The binder covers a mixed surface on phosphopantetheine adenylyltransferase from Spirochaetota: a helical face of greasy side chains edged with acidic ones, and neighboring loops that offer backbone groups and positive charges. The binder itself is a 63-residue miniprotein with three helices.

Target sequence: MLKVMLPGTFDPPTNGHLDILQRASRLFEAVVVVVAVNPGKANLFDSDERFGMMKALAADLPNVTVSLWDGLIVDYAERYGIRLIVRGVRALADFDYEFELAAMNRTLNPRAETILLPTDQKYSVLRSSVVKDIARFGGAVALMVPPIVAEALRRKLGPAAARGAGNAKADPCTGDS

Starting binder: MRYSKREIYEIYIRVAERLLKKGVPEEYQDELRELYDEMKEAYDNNDDDLLDLLVQFFNIFYD

Computed backbone of the complex, before any changes:
């Protein structure tokens, strides 16, 4: 039985992530999406929000489960006996760091292997950071993310938040007033 | 083969060093440099609690 894990931060999930998920679901008998907690990065969505979006995206894929993990990806693979890690590669420029991460993970857990899938060429420049930048400036993201993610972005960054709300939120740093 | 915690930290430090030399996408470059410097300092000070937190920052590469 070929069971794989698909790790990611997913902040937010993109159409590139969904493409890889759907392809992994077709190629392998079971897929575990591992939503990674990233304590050192200012995420737009908290871990529960990211987990919920990935669960919704996986709902129509019967062989996909979603897990939230507060730890290293290689430790998840070891703890749950998963031997295969699937990663998308958007462009050749990303290959060097994906290679280094794959080699590191195999060194730390020799029973784990990494499979690199080229992302569909139409998503080659699609990153969560780009999506967040465009959404923060009020730009349209409908071609970049699934509808549930577009709605989540609107709720998080809505026109009032994007315009700084007419009465600008009280800045805690102005507590001398 | 099993590695001690110190050997595991060395592996992460060495990977960060290789990534800095090869070049990474611009969005990761400052974070990776800071991570590398902090891991080296924590390693030299035998601060394993800080190292355990710092190595989790490698999750930033799972975009």
């Amino acid at each position: 039985m070929l069971k794989v894990m698909l790790p990611g931060t997913f902040d937010p999930p993109t159409n590139g992530h969904l493409d890889i998920l759907q392809r992994a679901s077709r190629l392998f008998e079971a897929v575990v999406v591992v939503v990674a907690v990233n304590p050192g990065k200012a995420n737009l969505f908290d871990s529960d929000e990211r987990f919920g979006m990935m669960k919704a995206l996986a709902a129509d894929l019967p062989n996909v489960t979603v897990s939230l993990w507060d730890g290293l990806i290689v430790d998840y693979a070891e703890r749950y006996g998963i031997r295969l890690i699937v990663r998308g590669v958007r462009a050749l420029a990303d290959f060097d760091y994906e290679f280094e991460l794959a080699a590191m993970n195999r060194t730390l857990n020799p029973r784990a292997e990494t499979i690199l899938l080229p992302t569909d060429q139409k998503y080659s420049v699609l990153r969560s950071s780009v999506v967040k930048d465009i959404a923060r400036f009020g730009g349209a993201v409908a071609l970049m993310v699934p509808p549930i993610v577009a709605e989540a972005l609107r709720r998080k960054l809505g026109p009032a938040a994007a315009r700084g709300a007419g009465n600008a939120k009280a800045d805690p740093c102005t507590g001398d007033s | 083969m099993r590695y001690s915690k110190r050997e595991i930290y060395e592996i992460y430090i060495r990977v960060a060093e290789r990534l800095l030399k090869k070049g990474v996408p611009e969005e990761y470059q400052d974070e990776l440099r800071e991570l590398y410097d902090e891991m080296k300092e924590a390693y030299d000070n035998n601060d394993d609690d800080l190292l355990d937190l710092l190595v989790q920052f490698f999750n930033i590469f799972y975009d």

Every structure and verdict here reflects how a prediction model sees the interface, and none comes from a lab measurement. Each candidate mutates the running best, initially the starting binder. Mutated residues are always the binder's, and the partners they touch are the target's.

## Candidate 1: position 59

The first mutation is asparagine 59 to glutamine, in the third helix. The asparagine rests against Ala36 and Asn38 and hydrogen-bonds to the backbone of Val37 and Gly71. The candidate is superior by the score and becomes the running best.

The binder shifts, and its Gln59 hydrogen-bonds to the backbone of Gly71 and Ile73, leans on Leu72 and Ile73, and bonds to Tyr97 through its own backbone. One extra carbon probably lets the amide fit this stretch of backbone better.

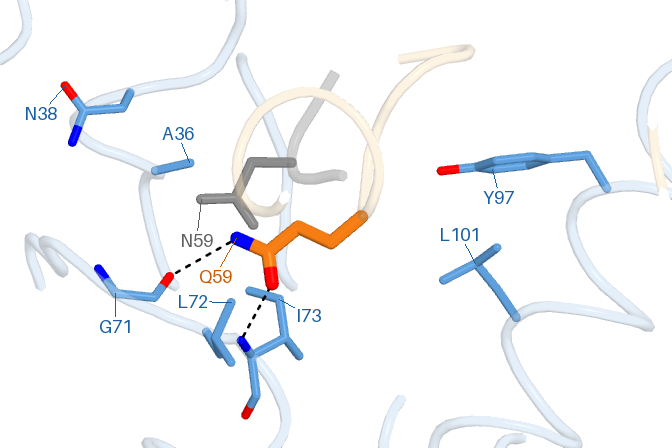
Asparagine 59 (gray) to glutamine (orange), with target residues including Gly71, Ile73 and Tyr97 in blue. Each close-up shows one of several predicted models, with close polar atoms joined by dashes; the text follows the consensus of the predictions, so the two can differ.

## Candidate 2: position 38

Glutamate 38 to tyrosine replaces a second-helix residue that forms a salt bridge with Lys41. By the score, it is inferior. The tyrosine finds no lasting partner, so the lost charge pair is a plausible cause.

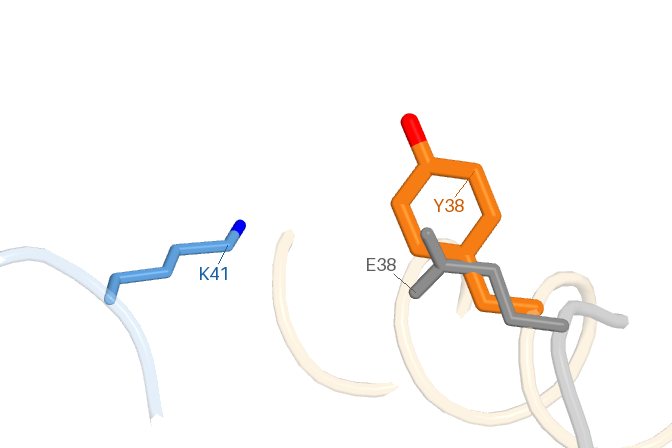
Glutamate 38 to tyrosine, beside the target's Lys41.

## Candidate 3: position 63

Aspartate 63 to proline alters the binder's terminal residue, which lies against Gly8 and Thr9 and hydrogen-bonds to the latter's backbone. The result is far inferior by the score. Proline only grazes His17, Arg87 and Arg90. Its side chain cannot make that hydrogen bond, and its ring may also constrain the tail.

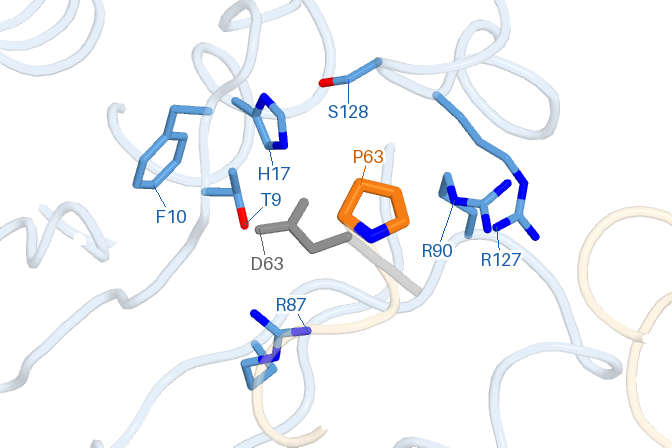
Aspartate 63 to proline, near the target's Thr9, His17, Arg87 and Arg90.

## Candidate 4: position 55

In the third helix, valine 55 to tyrosine enlarges a side chain that sits against Leu72. This proves far inferior by the score. The tyrosine hardly meets Leu72, and the binder's Leu53 and Gln56 lose contact with Asn38, suggesting that the ring is too bulky here.

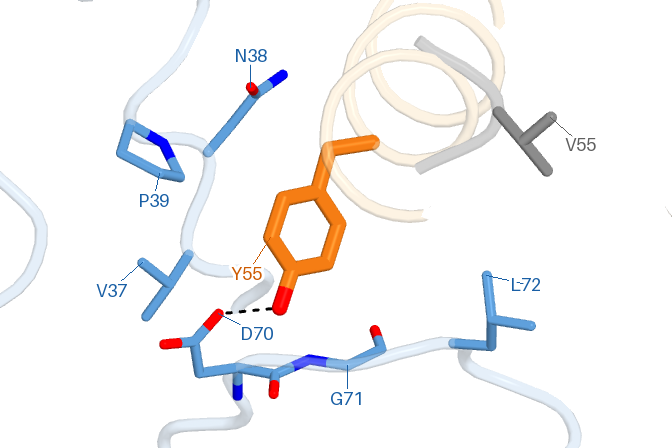
Valine 55 to tyrosine near the target's Asn38 and Leu72, with the old binder laid onto the new pose.

## Candidate 5: position 57

Phenylalanine 57 to glutamate removes a third-helix ring lying across Asn38, Gly40 and Lys41. The candidate is superior by the score, and the mutation carries forward.

Glutamate merely brushes Asn38 and Gly40, while the binder's Tyr28 settles against Arg127 and its Phe58 against Tyr97. Removing bulk beside this target loop may let the rest of the interface sit better.

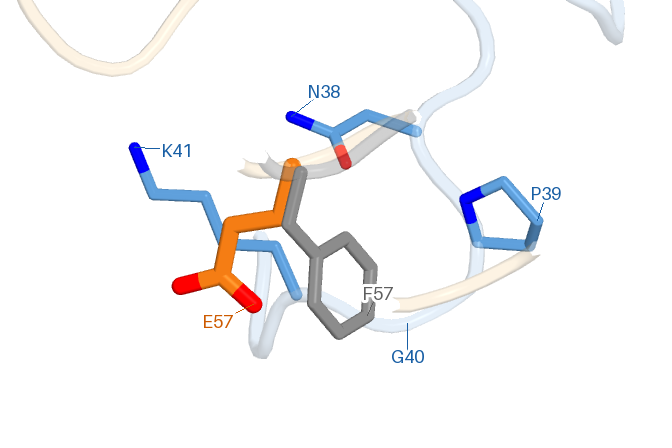
Phenylalanine 57 to glutamate, beside the target loop from Asn38 to Lys41.

## Candidate 6: position 62

Tyrosine 62 to asparagine shrinks a tail residue that contacts Asp94 and Tyr97 and bonds through its backbone to Arg87. It comes out inferior by the score. Asparagine still touches Asp94 and Tyr97 and now hydrogen-bonds to Arg90 and Asp94, but these bonds apparently do not make up for the ring or the link to Arg87.

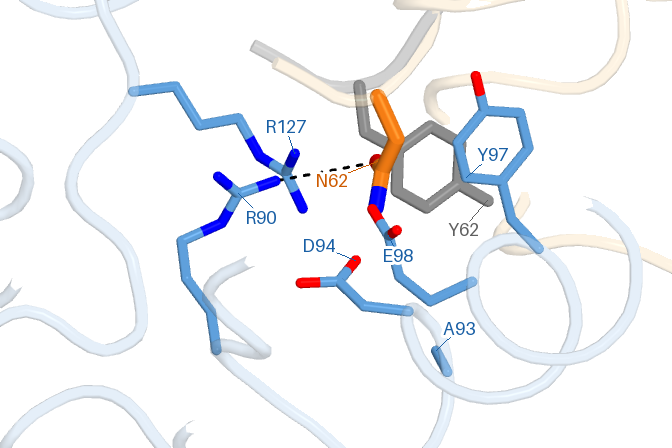
Tyrosine 62 to asparagine, among the target's Arg90, Asp94 and Tyr97.

## Candidate 7: positions 27, 59 and 61

This candidate combines glutamate 27 to aspartate, glutamine 59 to methionine and phenylalanine 61 to isoleucine. The old residues respectively pair with Arg127, bond to the backbone of Gly71 and Ile73, and rest on Tyr97. The combination is far inferior by the score.

Aspartate keeps the salt bridge and isoleucine still touches Tyr97, but the hydrogen bonds from positions 59 and 61 disappear. Their loss is a likely cause, though this candidate cannot separate the mutations.

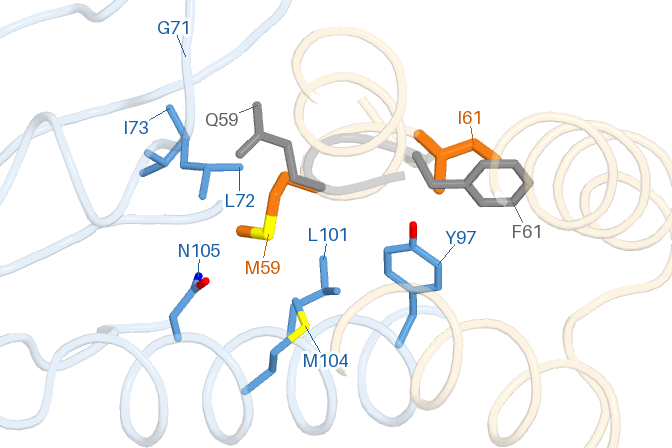
Glutamine 59 to methionine and phenylalanine 61 to isoleucine, with the target's Gly71, Ile73 and Tyr97.

## Candidate 8: position 59 alone

Glutamine 59 to methionine now comes by itself, removing the amide that bonds to Gly71 and Ile73. It too is far inferior by the score. Methionine lies against Ile73 but makes none of glutamine's hydrogen bonds. Together with the asparagine comparison, this suggests the site needs both reach and a polar tip.

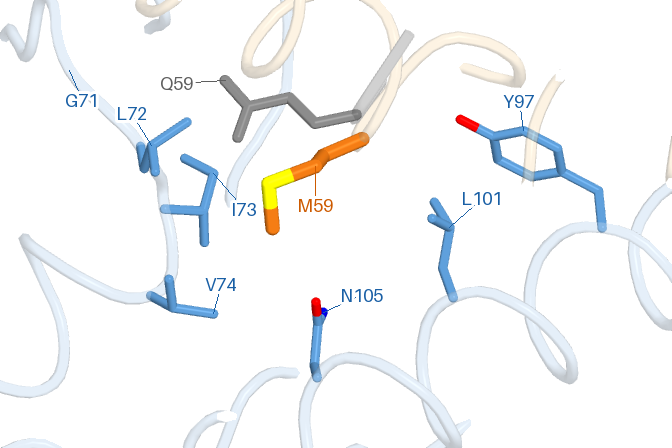
Glutamine 59 to methionine, beside the target's Gly71, Leu72 and Ile73.

## Candidate 9: position 58

Phenylalanine 58 to tryptophan widens a third-helix ring nestled against Tyr97 and Leu101. By the score, the result is inferior. Tryptophan stays on Tyr97 but loses Leu101 and the backbone hydrogen bond to Tyr97, probably because the larger ring cannot sit the same way.

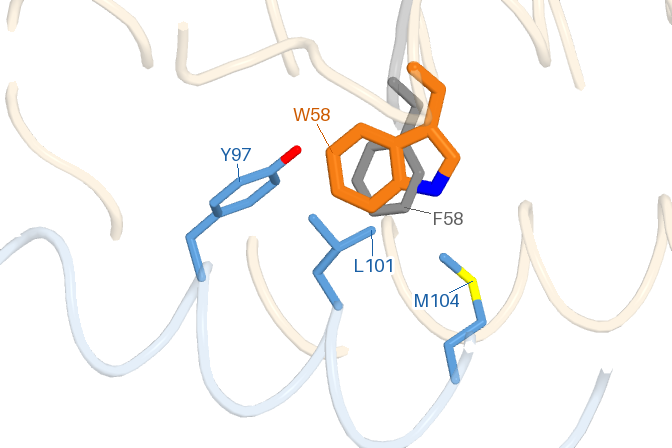
Phenylalanine 58 to tryptophan, with the target's Tyr97, Leu101 and Met104.

## Candidate 10: positions 8, 58 and 61

Isoleucine 8 to alanine joins phenylalanine 58 to serine and phenylalanine 61 to tyrosine. The isoleucine, in the first helix, touches Leu108; both rings touch Tyr97, and the one at 58 also reaches Leu101. This set is far inferior by the score.

Alanine retains Leu108 and tyrosine stays on Tyr97, though without its backbone bond. Serine keeps only a backbone bond to Tyr97. Lost hydrophobic contact at 58 is a reasonable suspect, but the other mutations may contribute.

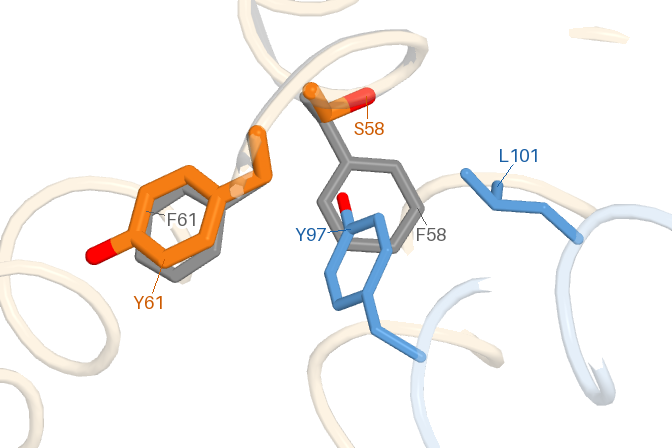
Phenylalanine 58 to serine and phenylalanine 61 to tyrosine, by the target's Tyr97 and Leu101.

## Candidate 11: positions 53, 56 and 62

The mutations are leucine 53 to methionine, glutamine 56 to histidine and tyrosine 62 to serine. Leucine touches Pro39 and Gly40, glutamine bonds to the Gly71 backbone, and tyrosine covers Asp94 and Tyr97. Together they are far inferior by the score.

Methionine preserves its contacts. Histidine touches Gly71 and Leu72 without the hydrogen bond, and serine gives up Asp94 while bonding to Arg90 and Glu98. Either loss could matter.

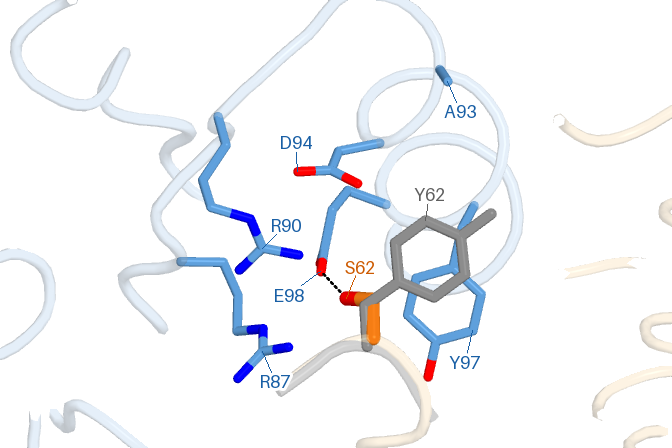
Tyrosine 62 to serine, near the target's Arg90, Asp94, Tyr97 and Glu98.

## Candidate 12: position 1

Methionine 1 to lysine changes the binder's first residue, which has no stable partner. The score is essentially unchanged, and the running best stays. Lysine finds no partner either, which likely explains the indifference.

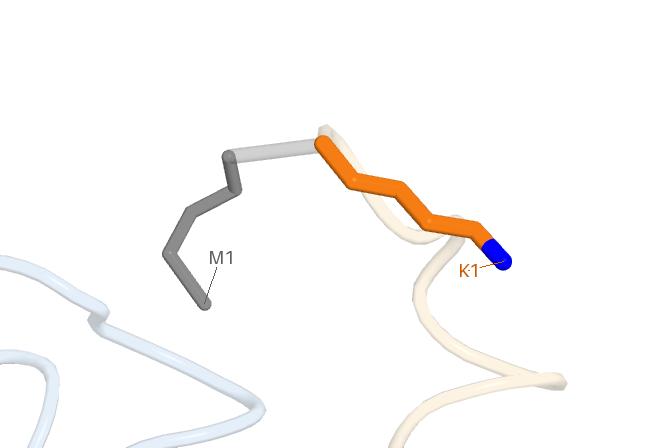
Methionine 1 to lysine, with the old binder laid onto the new pose and no target residue close enough to draw.

## Candidate 13: positions 22, 55 and 57

Lysine 22 to arginine accompanies valine 55 to serine and glutamate 57 to phenylalanine. The lysine pairs with Glu100, valine now only skims Leu72, and glutamate skims Asn38 and Gly40. The candidate is inferior by the score.

Arginine bridges to both Asp96 and Glu100, serine remains marginal, and phenylalanine spreads from Asn38 to Lys41. The added contacts do not explain the decline, although it agrees with the earlier preference for glutamate at 57.

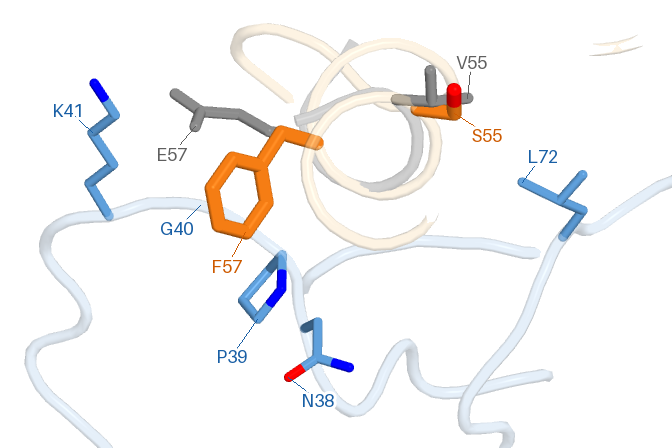
Glutamate 57 to phenylalanine and valine 55 to serine, with the target's Asn38 to Lys41 and Leu72.

## Candidate 14: position 12

Tyrosine 12 to lysine replaces a first-helix ring that lies on Leu72, Met104 and Leu108. It is far inferior by the score, and the model can no longer place the binder reliably. Putting a charge against this greasy patch is the probable problem.

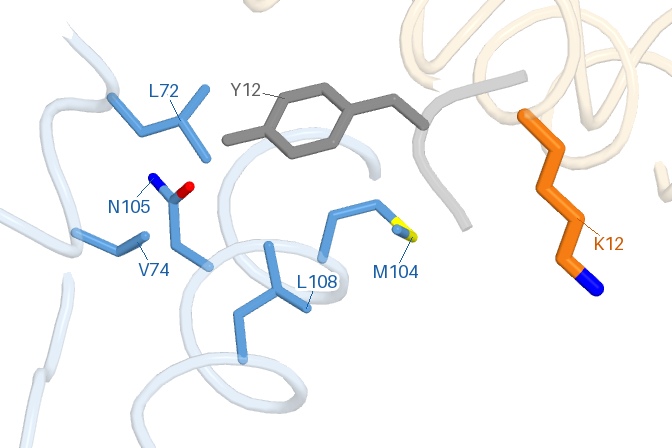
Tyrosine 12 to lysine, with the target's Leu72, Met104 and Leu108.

## Candidate 15: position 48

Aspartate 48 to glutamate lengthens a third-helix residue with no consistent target contact. It is about level by the score and is not kept. Glutamate carries the same charge and also lacks a partner, so the interface presumably notices little.

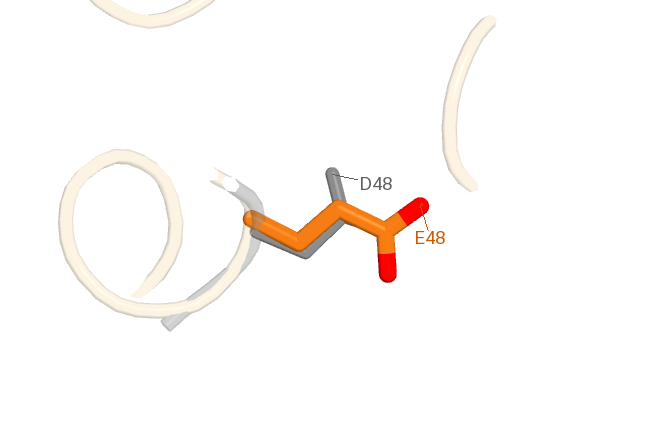
Aspartate 48 to glutamate, with no target residue near enough to show.

## Candidate 16: positions 1, 8 and 60

Methionine 1 to serine comes with isoleucine 8 to lysine and isoleucine 60 to phenylalanine. Methionine has no regular partner, position 8 touches Leu108, and position 60, ending the third helix, touches Pro7, Gly8 and Ile73. Superior by the score, this becomes the running best.

The serine's backbone bonds to Glu78. Lysine keeps Leu108 and adds a salt bridge to Asp75, while phenylalanine extends its position's contacts to Thr9, Ala36 and Arg87. Any of these could contribute to the gain.

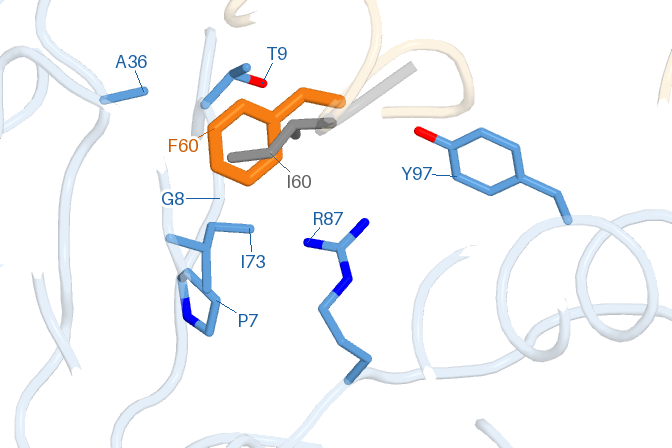
Isoleucine 60 to phenylalanine, among the target's Pro7, Thr9, Ala36, Ile73 and Arg87.

## Candidate 17: position 60

Phenylalanine 60 to serine removes the ring sitting among Pro7, Gly8, Thr9, Ala36, Ile73 and Arg87. The two designs are roughly tied by the score, so phenylalanine stays.

Serine touches only Pro39, though the binder gains contacts elsewhere with Gly8, Asp96 and Tyr97. These may compensate, or the previous gain may owe more to positions 1 and 8. Either way, the ring seems dispensable.

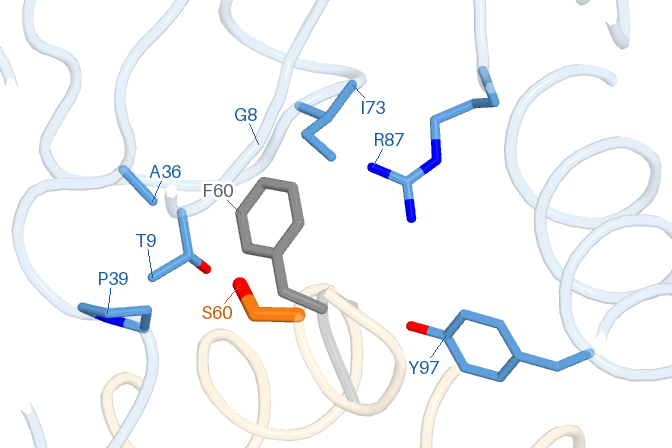
Phenylalanine 60 to serine, near the target's Ala36, Pro39, Ile73 and Arg87.

## What this target wants

The overall best is candidate 16, which is far superior to the starting binder by the score and has a confidently predicted interface. It carries methionine 1 to serine, isoleucine 8 to lysine, phenylalanine 57 to glutamate, asparagine 59 to glutamine and isoleucine 60 to phenylalanine.

Final binder: SRYSKREKYEIYIRVAERLLKKGVPEEYQDELRELYDEMKEAYDNNDDDLLDLLVQEFQFFYD

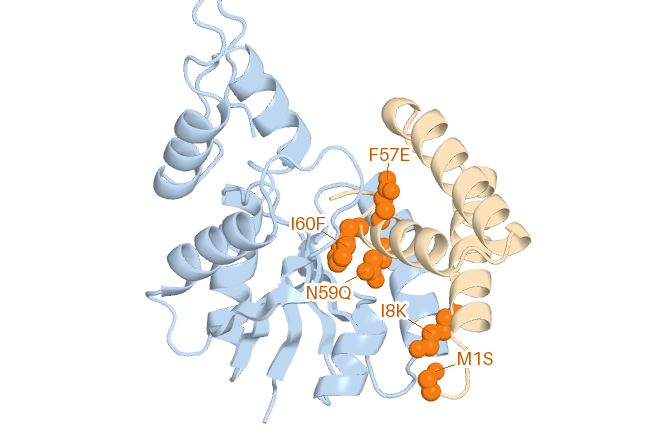
The final complex, with the target pale blue, the binder pale orange and side chains that differ from the start as orange spheres.

The predictions favor a binder that combines precise hydrogen bonds with aromatic cover. Its Gln59 reaches the target's backbone at Gly71 and Ile73, and its Asp63 engages Thr9. Its Tyr12 covers the patch of Leu72, Met104 and Leu108, its Phe58 fits against Leu101, and its Tyr62 lies on Asp94 and Tyr97. At the edge, they favor glutamate over the aromatic residues tried at binder positions 38 and 57, near the target's Lys41 loop. Lysine at 8 may help, but is never tested alone.

The predictions disfavor methionine at 59, lysine at 12, proline at 63 and extra bulk at 55 or 58, while positions 1, 48 and 60 tolerate the substitutions tried. On this surface, touching more of the target does not by itself make a better predicted binder.